The target is a bacteriophage HK97-gp10 tail-component family protein from Eubacteriales, possibly a single domain of it.

Target sequence: MEILGFANMMKTMYKASKSYDEATQTFLNRVGTDFLKKVKIKTPVDTGYLKRSWNMEQGHYRVTIGTNVEYAAAVEEGHRTRSGGFVEGKHMLKTTMEETESVIEEEFDNMLKILWK

Starting nanobody, numbered sequentially along the chain: QVQLVESGGGSAQPGGSLRLSCAVSGSSFRIFGAGWFRQAPGKQRELVARIRRARGSTNYADSVKGRFTISRDNGWNTVYLQSNSLKPEDSAVYYCNVFTFNTEDGTLEIYWGQGTQVTVSS

Predicted structure:
């Protein structure tokens, strides 16, 4: 039995896929899971309820990382004061995407290369 | 939400050219990359060409290298496939595909167009 690293596991799963649809579901599940983990890490400790509330929903050709906590938008985006000033948000989603964009793009390319040489 | 509309398909003679377009509309999204796929009757959908946002790198199926070119405008509002030196075996429904991130709600999504027919006479 081989010792499987992360890259070898993903390669094995893509090779086992019988269609583009199956492979893309696997891809979205993987990148969504990693994204969710990173968003949780970036969520402030003082908002432990928000940190624990992040979830992942996977649909056909989509994955959404989100939360139903009412104040999440204010924590992410910030808010404007009555005088027109701005309180800067934490940007957990935005920052996570900026940090993982190239890795997500590379993994998608790797899936395609495995499916179609 | 993102919508894709392919156009530019139609009939061509061998050696001819067609330029396929994929119009991308919607709000609050960032495109990671786009691709063109094709499906002939009784066959599986296959990748034809792909272009990445971050590096601008492209990939082509061996069967179209040197004949087809994928490109896009600066704003990623339209993705193109310039299809030159067309052959009867290029006849298929061509689909565009984009991979996106929704900047408002944290959604990673792959969108497919409805397809445009390319028919190259034999």
């Amino acid at each position: 039995m081989e010792i499987l690293g992360f890259a070898n596991m993903m390669k094995t799963m893509y090779k086992a896929s019988k269609s583009y649809d199956e492979a893309t579901q696997t891809f979205l599940n993987r990148v969504g899971t990693d994204f969710l983990k990173k968003v949780k890490i970036k969520t402030p400790v003082d908002t432990g309820y928000l940190k624990r509330s992040w979830n992942m929903e996977q649909g056909h050709y989509r994955v959404t990382i989100g939360t139903n906590v009412e104040y999440a938008a204010a924590v992410e985006e910030g808010h404007r004061t009555r005088s027109g000033g701005f309180v800067e948000g934490k940007h957990m989603l935005k920052t996570t995407m900026e940090e993982t964009e190239s890795v997500i793009e590379e993994e998608f390319d790797n899936m395609l290369k495995i499916l179609w040489k | 939400q993102v919508q894709l509309v392919e156009s530019g398909g139609g009939s061509a003679q061998p050696g001819g050219s067609l330029r396929l377009s994929c119009a991308v509309s919607g709000s609050s999204f960032r495109i990671f990359g786009a691709g063109w796929f094709r499906q002939a009757p009784g066959k599986q959908r296959e990748l034809v060409a792909r272009i990445r946002r971050a590096r601008g790198s492209t990939n082509y199926a061996d069967s179209v290298k040197g004949r087809f070119t994928i490109s896009r405008d600066n704003g990623w509002n339209t993705v193109y496939l310039q299809s030159n030196s067309l052959k009867p075996e290029d006849s298929a429904v061509y689909y565009c595909n984009v991979f996106t991130f929704n900047t408002e709600d944290g959604t990673l999504e792959i969108y497919w167009g409805q397809g445009t027919q390319v028919t190259v006479s034999s």

Every structure and binding outcome here is a computational prediction, and none comes from an experiment.

Problem: What happens when E109D shortens an acidic side chain in the binder's CDR3?

Solution: The mutant underperforms the parent, our best design so far, in silico. D109 keeps the glutamate's salt bridge to target R62, but the binder's framework loses packing against target Y20 and W116 while contacts form elsewhere. The shorter link may pull the binder into a less suitable position.

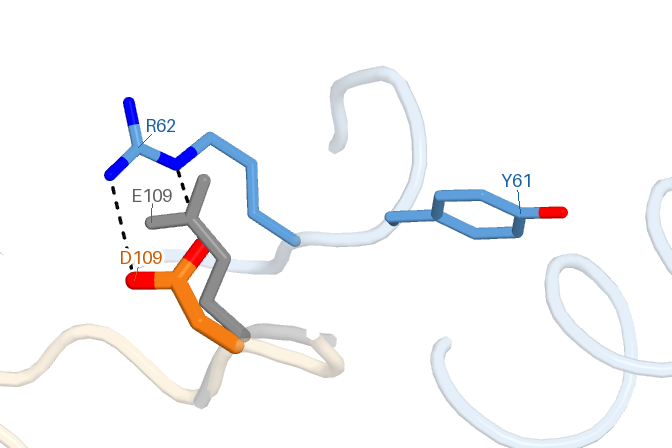
E109D near target Y61 and R62, with the old side chain gray, the new one orange and target residues blue. In every panel, a dashed line is a polar contact in that particular model; some don't hold up in repeat predictions, and the text doesn't count them.

Problem: How does E109D fare alongside a second CDR3 change, in G106T/E109D?

Solution: The calculation finds little difference, and the parent stays. T106 preserves the backbone hydrogen bond to target I65 and adds packing on target F35 and L93, though binder F101 loses touch with that F35. Since E109D alone is unfavorable, threonine may be compensating.

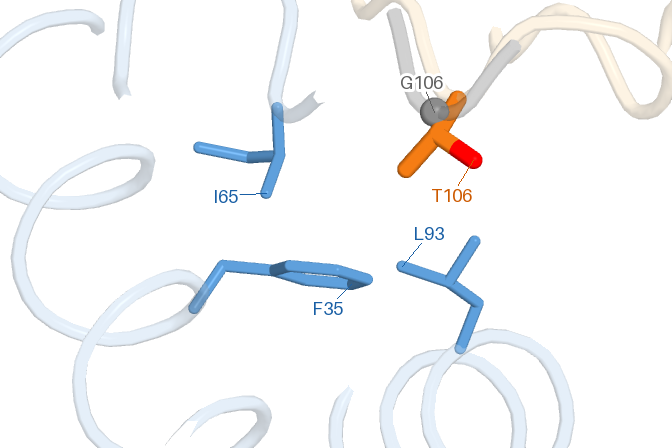
G106T with target F35, I65 and L93.

Problem: Does it matter if I110V trims a methyl group from CDR3?

Solution: The change is predicted to be damaging. Valine retains isoleucine's packing on target L28 and F108 and its backbone bond to target Y61, and even picks up target T24. Lost contacts cannot explain this, although valine may fill the hydrophobic space less completely.

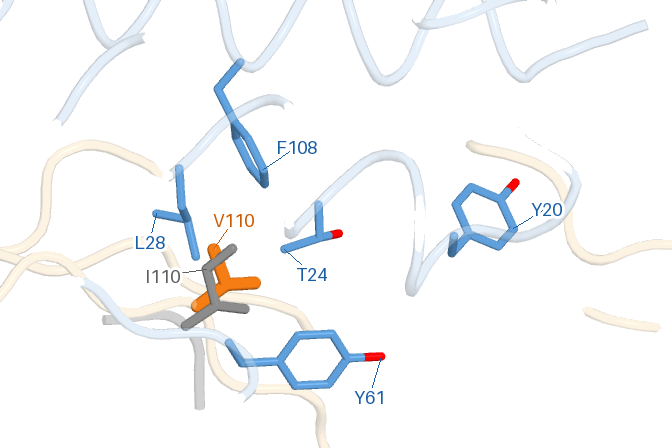
I110V among target Y20, T24, L28, Y61 and F108.

Problem: What follows from F32Y/L108F, which adds a hydroxyl in CDR1 and an aromatic ring in CDR3?

Solution: This mutant outperforms the parent in silico and replaces it, so both changes carry forward. Binder L108 packs on target V63 and M97, whereas phenylalanine also reaches target V31, F35 and I104, filling more of a hydrophobic pocket. Binder Y32 gives up target I104 but hydrogen-bonds to target E101. This comparison alone cannot divide the credit.

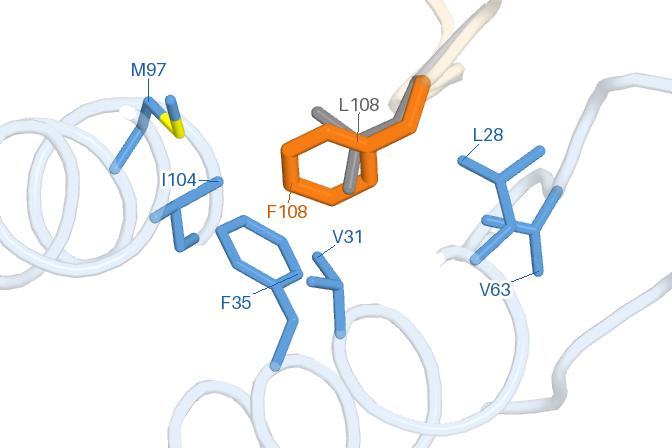
L108F among target L28, V31, F35, V63, M97 and I104.

Problem: What if F108L restores the CDR3 leucine while binder Y32 stays?

Solution: The calculation strongly disfavors it. Leucine keeps the backbone bond to target V63 but no longer reaches target V31, F35 or I104. With the change isolated, we can infer that the ring's wider packing matters greatly.

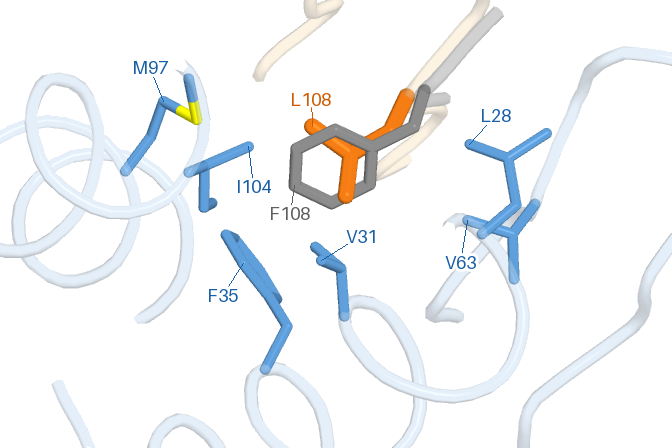
F108L among target L28, V31, F35, V63, M97 and I104.

Problem: How does CDR3 respond to a proline and a serine, in T107P/I110S?

Solution: The mutant falls far below the parent in silico. No reliable binding arrangement emerges, so only the old contacts can guide us. Binder T107 hydrogen-bonds to target T64, and binder I110 packs on target T24, F27, L28 and F108. Proline could distort the pairing with the target's strand, and serine offers little hydrophobic surface, so either could be responsible.

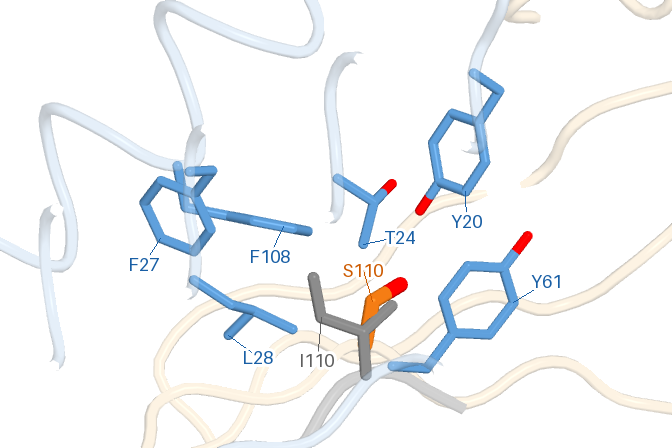
I110S, laid onto the parent's pose, with target Y20, T24, F27, L28, Y61 and F108.

Problem: What does A34K do by placing a long, charged side chain in CDR1?

Solution: It is predicted to be damaging. Alanine only grazes target F108, and lysine finds no lasting partner, while binder R50 and R52 lose packing on target K113 and E106, respectively. Lysine may be difficult to house beside this nonpolar surface.

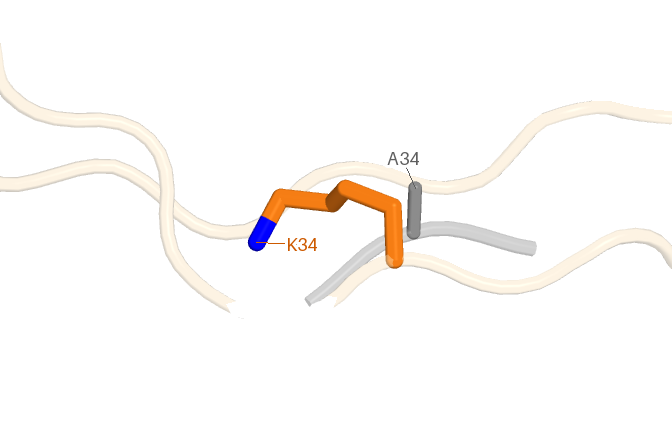
A34K, with no target residue near enough to draw.

Problem: And if A54S adds a hydroxyl to CDR2?

Solution: The change is predicted to be tolerated, but is not adopted. Serine keeps alanine's backbone hydrogen bond to target E105 and adds a side-chain bond to it. A new bond need not help, perhaps because it only replaces one to water.

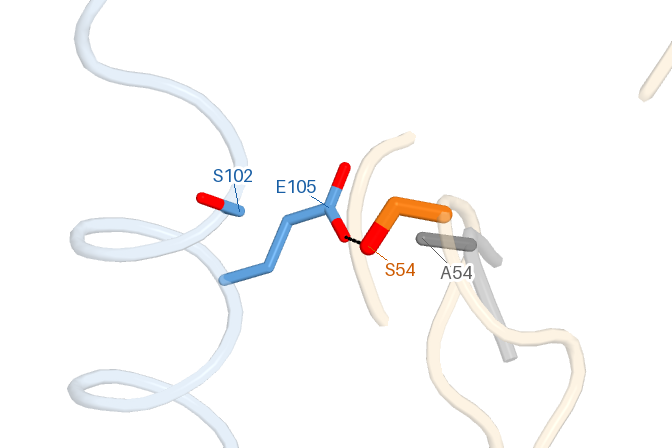
A54S beside target S102 and E105.

Problem: What comes of R53N/F108D, removing a positive charge from CDR2 and adding a negative one to CDR3?

Solution: The mutant underperforms severely in silico, and the binder cannot be placed with confidence. In the parent, binder R53 bonds to target E105 through its backbone and binder F108 fills the hydrophobic pocket. Burying aspartate there should be costly, though the paired changes leave the cause open.

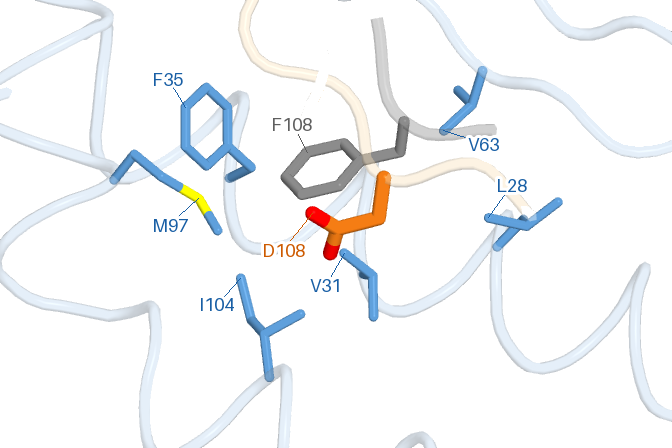
F108D, laid onto the parent's pose, with target L28, V31, F35, V63, M97 and I104.

Problem: What does the CDR2 change R53N do alone?

Solution: The calculation favors it, and it becomes part of the parent. Asparagine retains the backbone bond to target E105, binder R55 gains one to the same glutamate, and binder A54 now packs on target E101. The benefit may come from how the loop settles against the helix. It also points to F108D as the cause of the previous mutant's collapse.

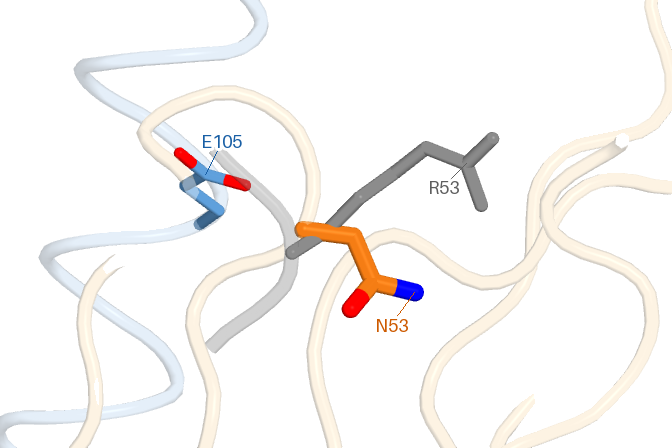
R53N beside target E105.

Problem: How does R55I/I110L fare, with an aliphatic replacement in each of CDR2 and CDR3?

Solution: It runs about level in silico, so the parent stands. Binder I55 keeps the backbone bond to target E105 and adds packing on target S102, while binder R52 loses its salt bridge to target D109. Binder L110 keeps isoleucine's contacts except target F27. Both changes may be mild, or they may offset each other.

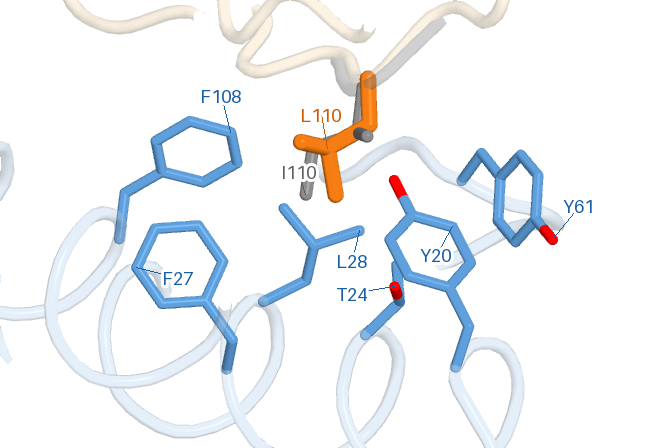
I110L among target Y20, T24, F27, L28, Y61 and F108.

Problem: What is the effect of another acid in CDR3, through T107D?

Solution: The prediction is essentially unchanged, and threonine stays. Aspartate retains the hydrogen bond to target T64, loses the packing on target R62 and forms no salt bridge with it. Either small polar residue seems adequate.

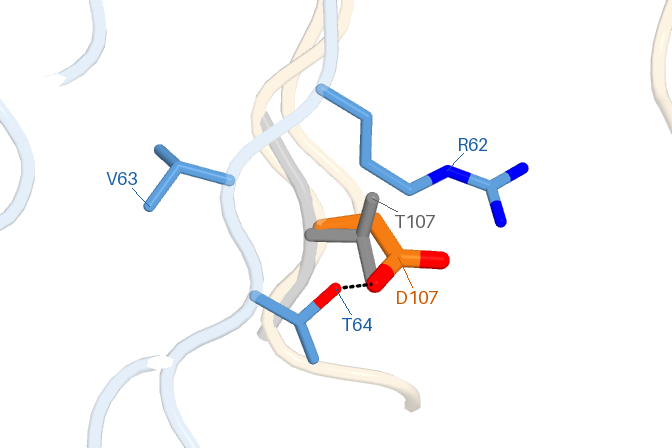
T107D beside target R62, V63 and T64.

Problem: What happens when F99W enlarges an aromatic ring in CDR3?

Solution: The change is predicted to be highly damaging. Phenylalanine packs on target F27, I104 and F108, but tryptophan keeps only the last. The binder shifts, and its R50 loses packing on target L112 and K113. The larger ring probably does not fit this recess.

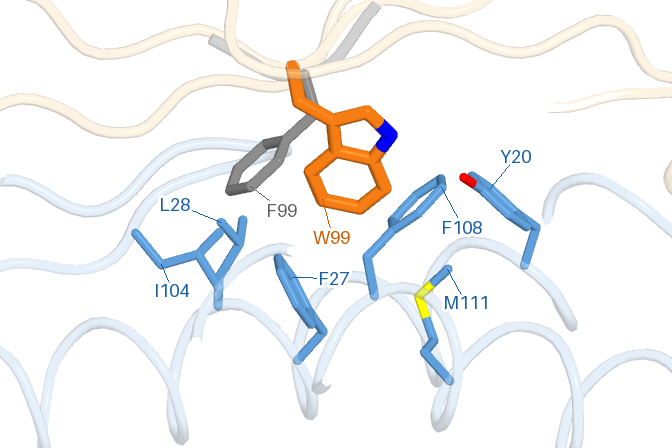
F99W among target Y20, F27, L28, I104, F108 and M111.

Problem: How does tryptophan fare in CDR1, as A34W?

Solution: This mutant is disfavored by the calculation. Alanine brushes target F108 and L112, whereas tryptophan makes no persistent target contact, and binder F37 and R45 lose their packing on target W116. With lysine also unfavorable, size is a plausible common cause.

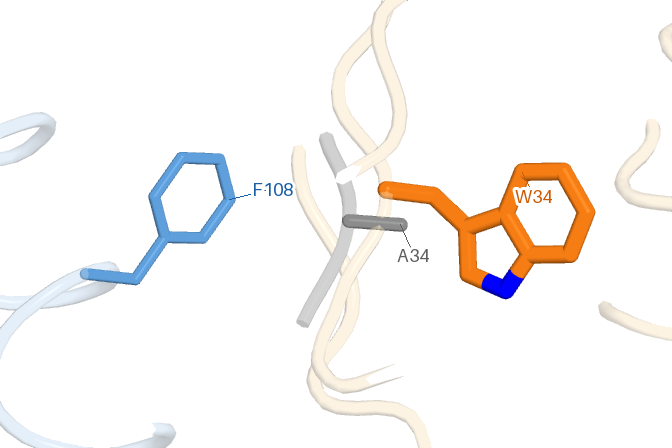
A34W near target F108.

Problem: What results from Y32D/N53G, which shrinks side chains in CDR1 and CDR2?

Solution: The mutant performs far worse than the parent in silico. Binder Y32 packs on target M97 and E101, while aspartate loses that packing and sits near the like charges of target E101 and E105. With glycine, the backbone bonds from binder positions 53 to 55 to target E105 disappear. Repulsion and a looser loop could both contribute.

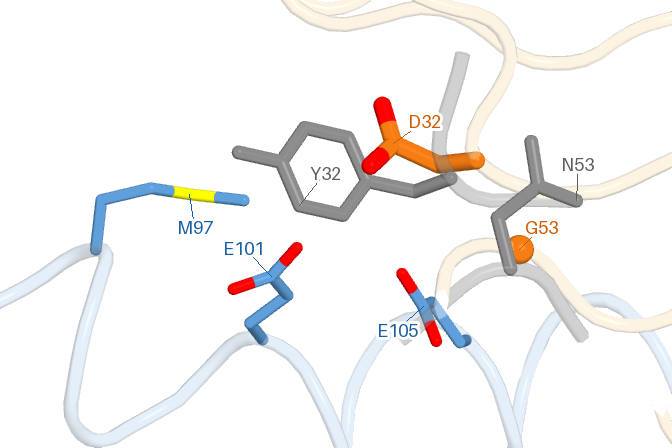
Y32D and N53G with target M97, E101 and E105.

Problem: What about serines in CDR1 and CDR3, as G35S/F108S?

Solution: A large loss is predicted. Binder S35, like glycine, scarcely meets target L112. Binder S108 holds the backbone bond to target V63 but gives up all the ring's packing. The emptied pocket is the likelier cause, though G35S is not tested alone.

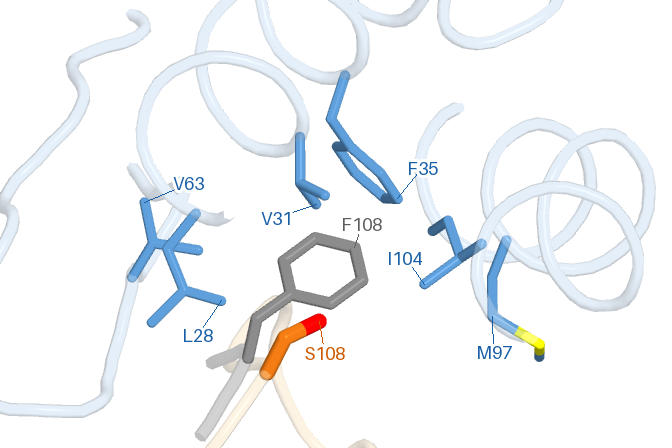
F108S among target L28, V31, F35, V63, M97 and I104.

Problem: Does shortening a different CDR3 acid, with E104D, have any effect?

Solution: The calculation is indifferent, and the parent remains. Neither side chain keeps a regular contact with the target, so there is probably little to gain or lose.

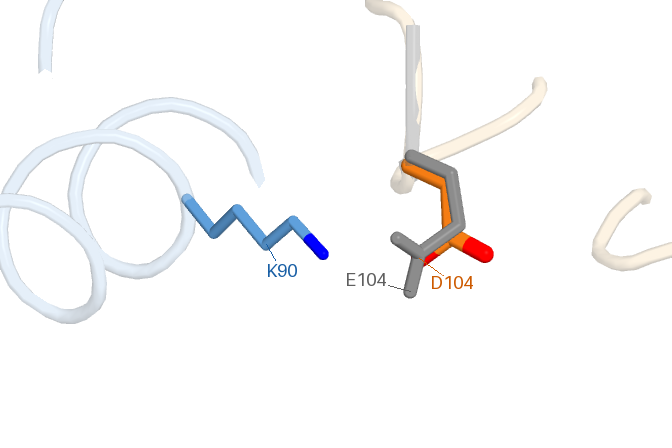
E104D near target K90.

Problem: How does the binder respond to R50H/F108A, in CDR2 and CDR3?

Solution: It underperforms in silico. Binder H50 keeps packing on target L112 but loses arginine's contact with target K113 and salt bridge to target D109. Binder A108 retains only the backbone bond to target V63, and the binder shifts. Both losses could matter, and the contacts do not explain why the drop is milder than for F108L.

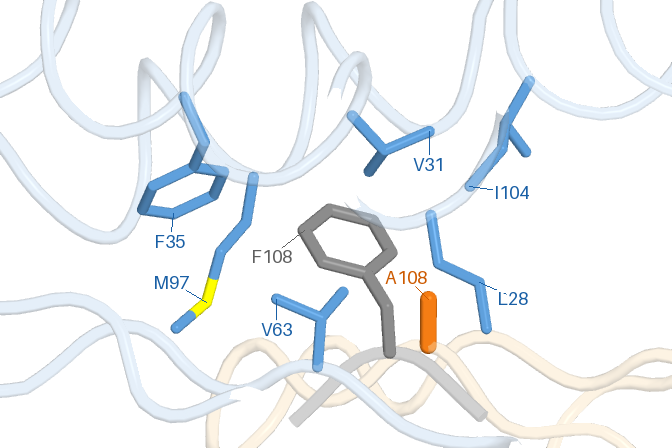
F108A among target L28, V31, F35, V63, M97 and I104.

Problem: What happens when R50G/G106N removes a side chain from CDR2 and adds one to CDR3?

Solution: The pair is predicted to be damaging. Binder G50 loses all of arginine's contacts, including the salt bridge to target D109. Binder N106 keeps the backbone bond to target I65 and adds packing on target L93. Losing the arginine seems the likelier cause, but neither change is isolated.

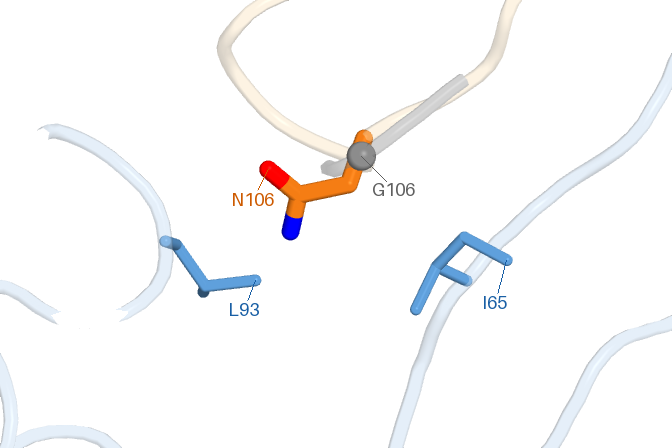
G106N with target I65 and L93.

The best design overall carries F32Y/R53N/L108F. It far outperforms the starting nanobody in silico, and its interface is predicted with confidence.

Final sequence: QVQLVESGGGSAQPGGSLRLSCAVSGSSFRIYGAGWFRQAPGKQRELVARIRNARGSTNYADSVKGRFTISRDNGWNTVYLQSNSLKPEDSAVYYCNVFTFNTEDGTFEIYWGQGTQVTVSS

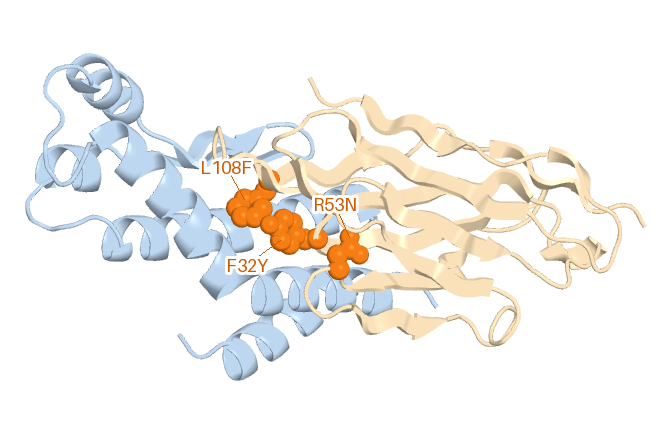
The final complex, with the target pale blue, the binder pale orange and the side chains that differ from the start as orange spheres.

What does this target want from a binder? The predictions favor a CDR3 that pairs its backbone with target Y61, V63 and I65 while filling the neighboring hydrophobic surface with well-sized side chains. Phenylalanine at binder position 108 has the clearest support, reaching target V31, F35, V63, M97 and I104. Binder position 99 favors phenylalanine over tryptophan, and position 110 favors isoleucine over valine, with leucine apparently acceptable. Glutamate is preferred to aspartate at binder position 109, opposite target R62.

Along the target's acidic helix, the predictions favor asparagine at binder position 53, in a loop whose backbone bonds to target E105. They also support keeping an aromatic residue at binder position 32 and arginine at 50, opposite target D109, though that evidence comes from paired changes. Binder positions 54, 104 and 107 accept the modest substitutions tried. The features predicted to be worth avoiding are bulk at binder position 34, a smaller or charged residue at 108 and, less certainly, negative charge facing target E101 and E105.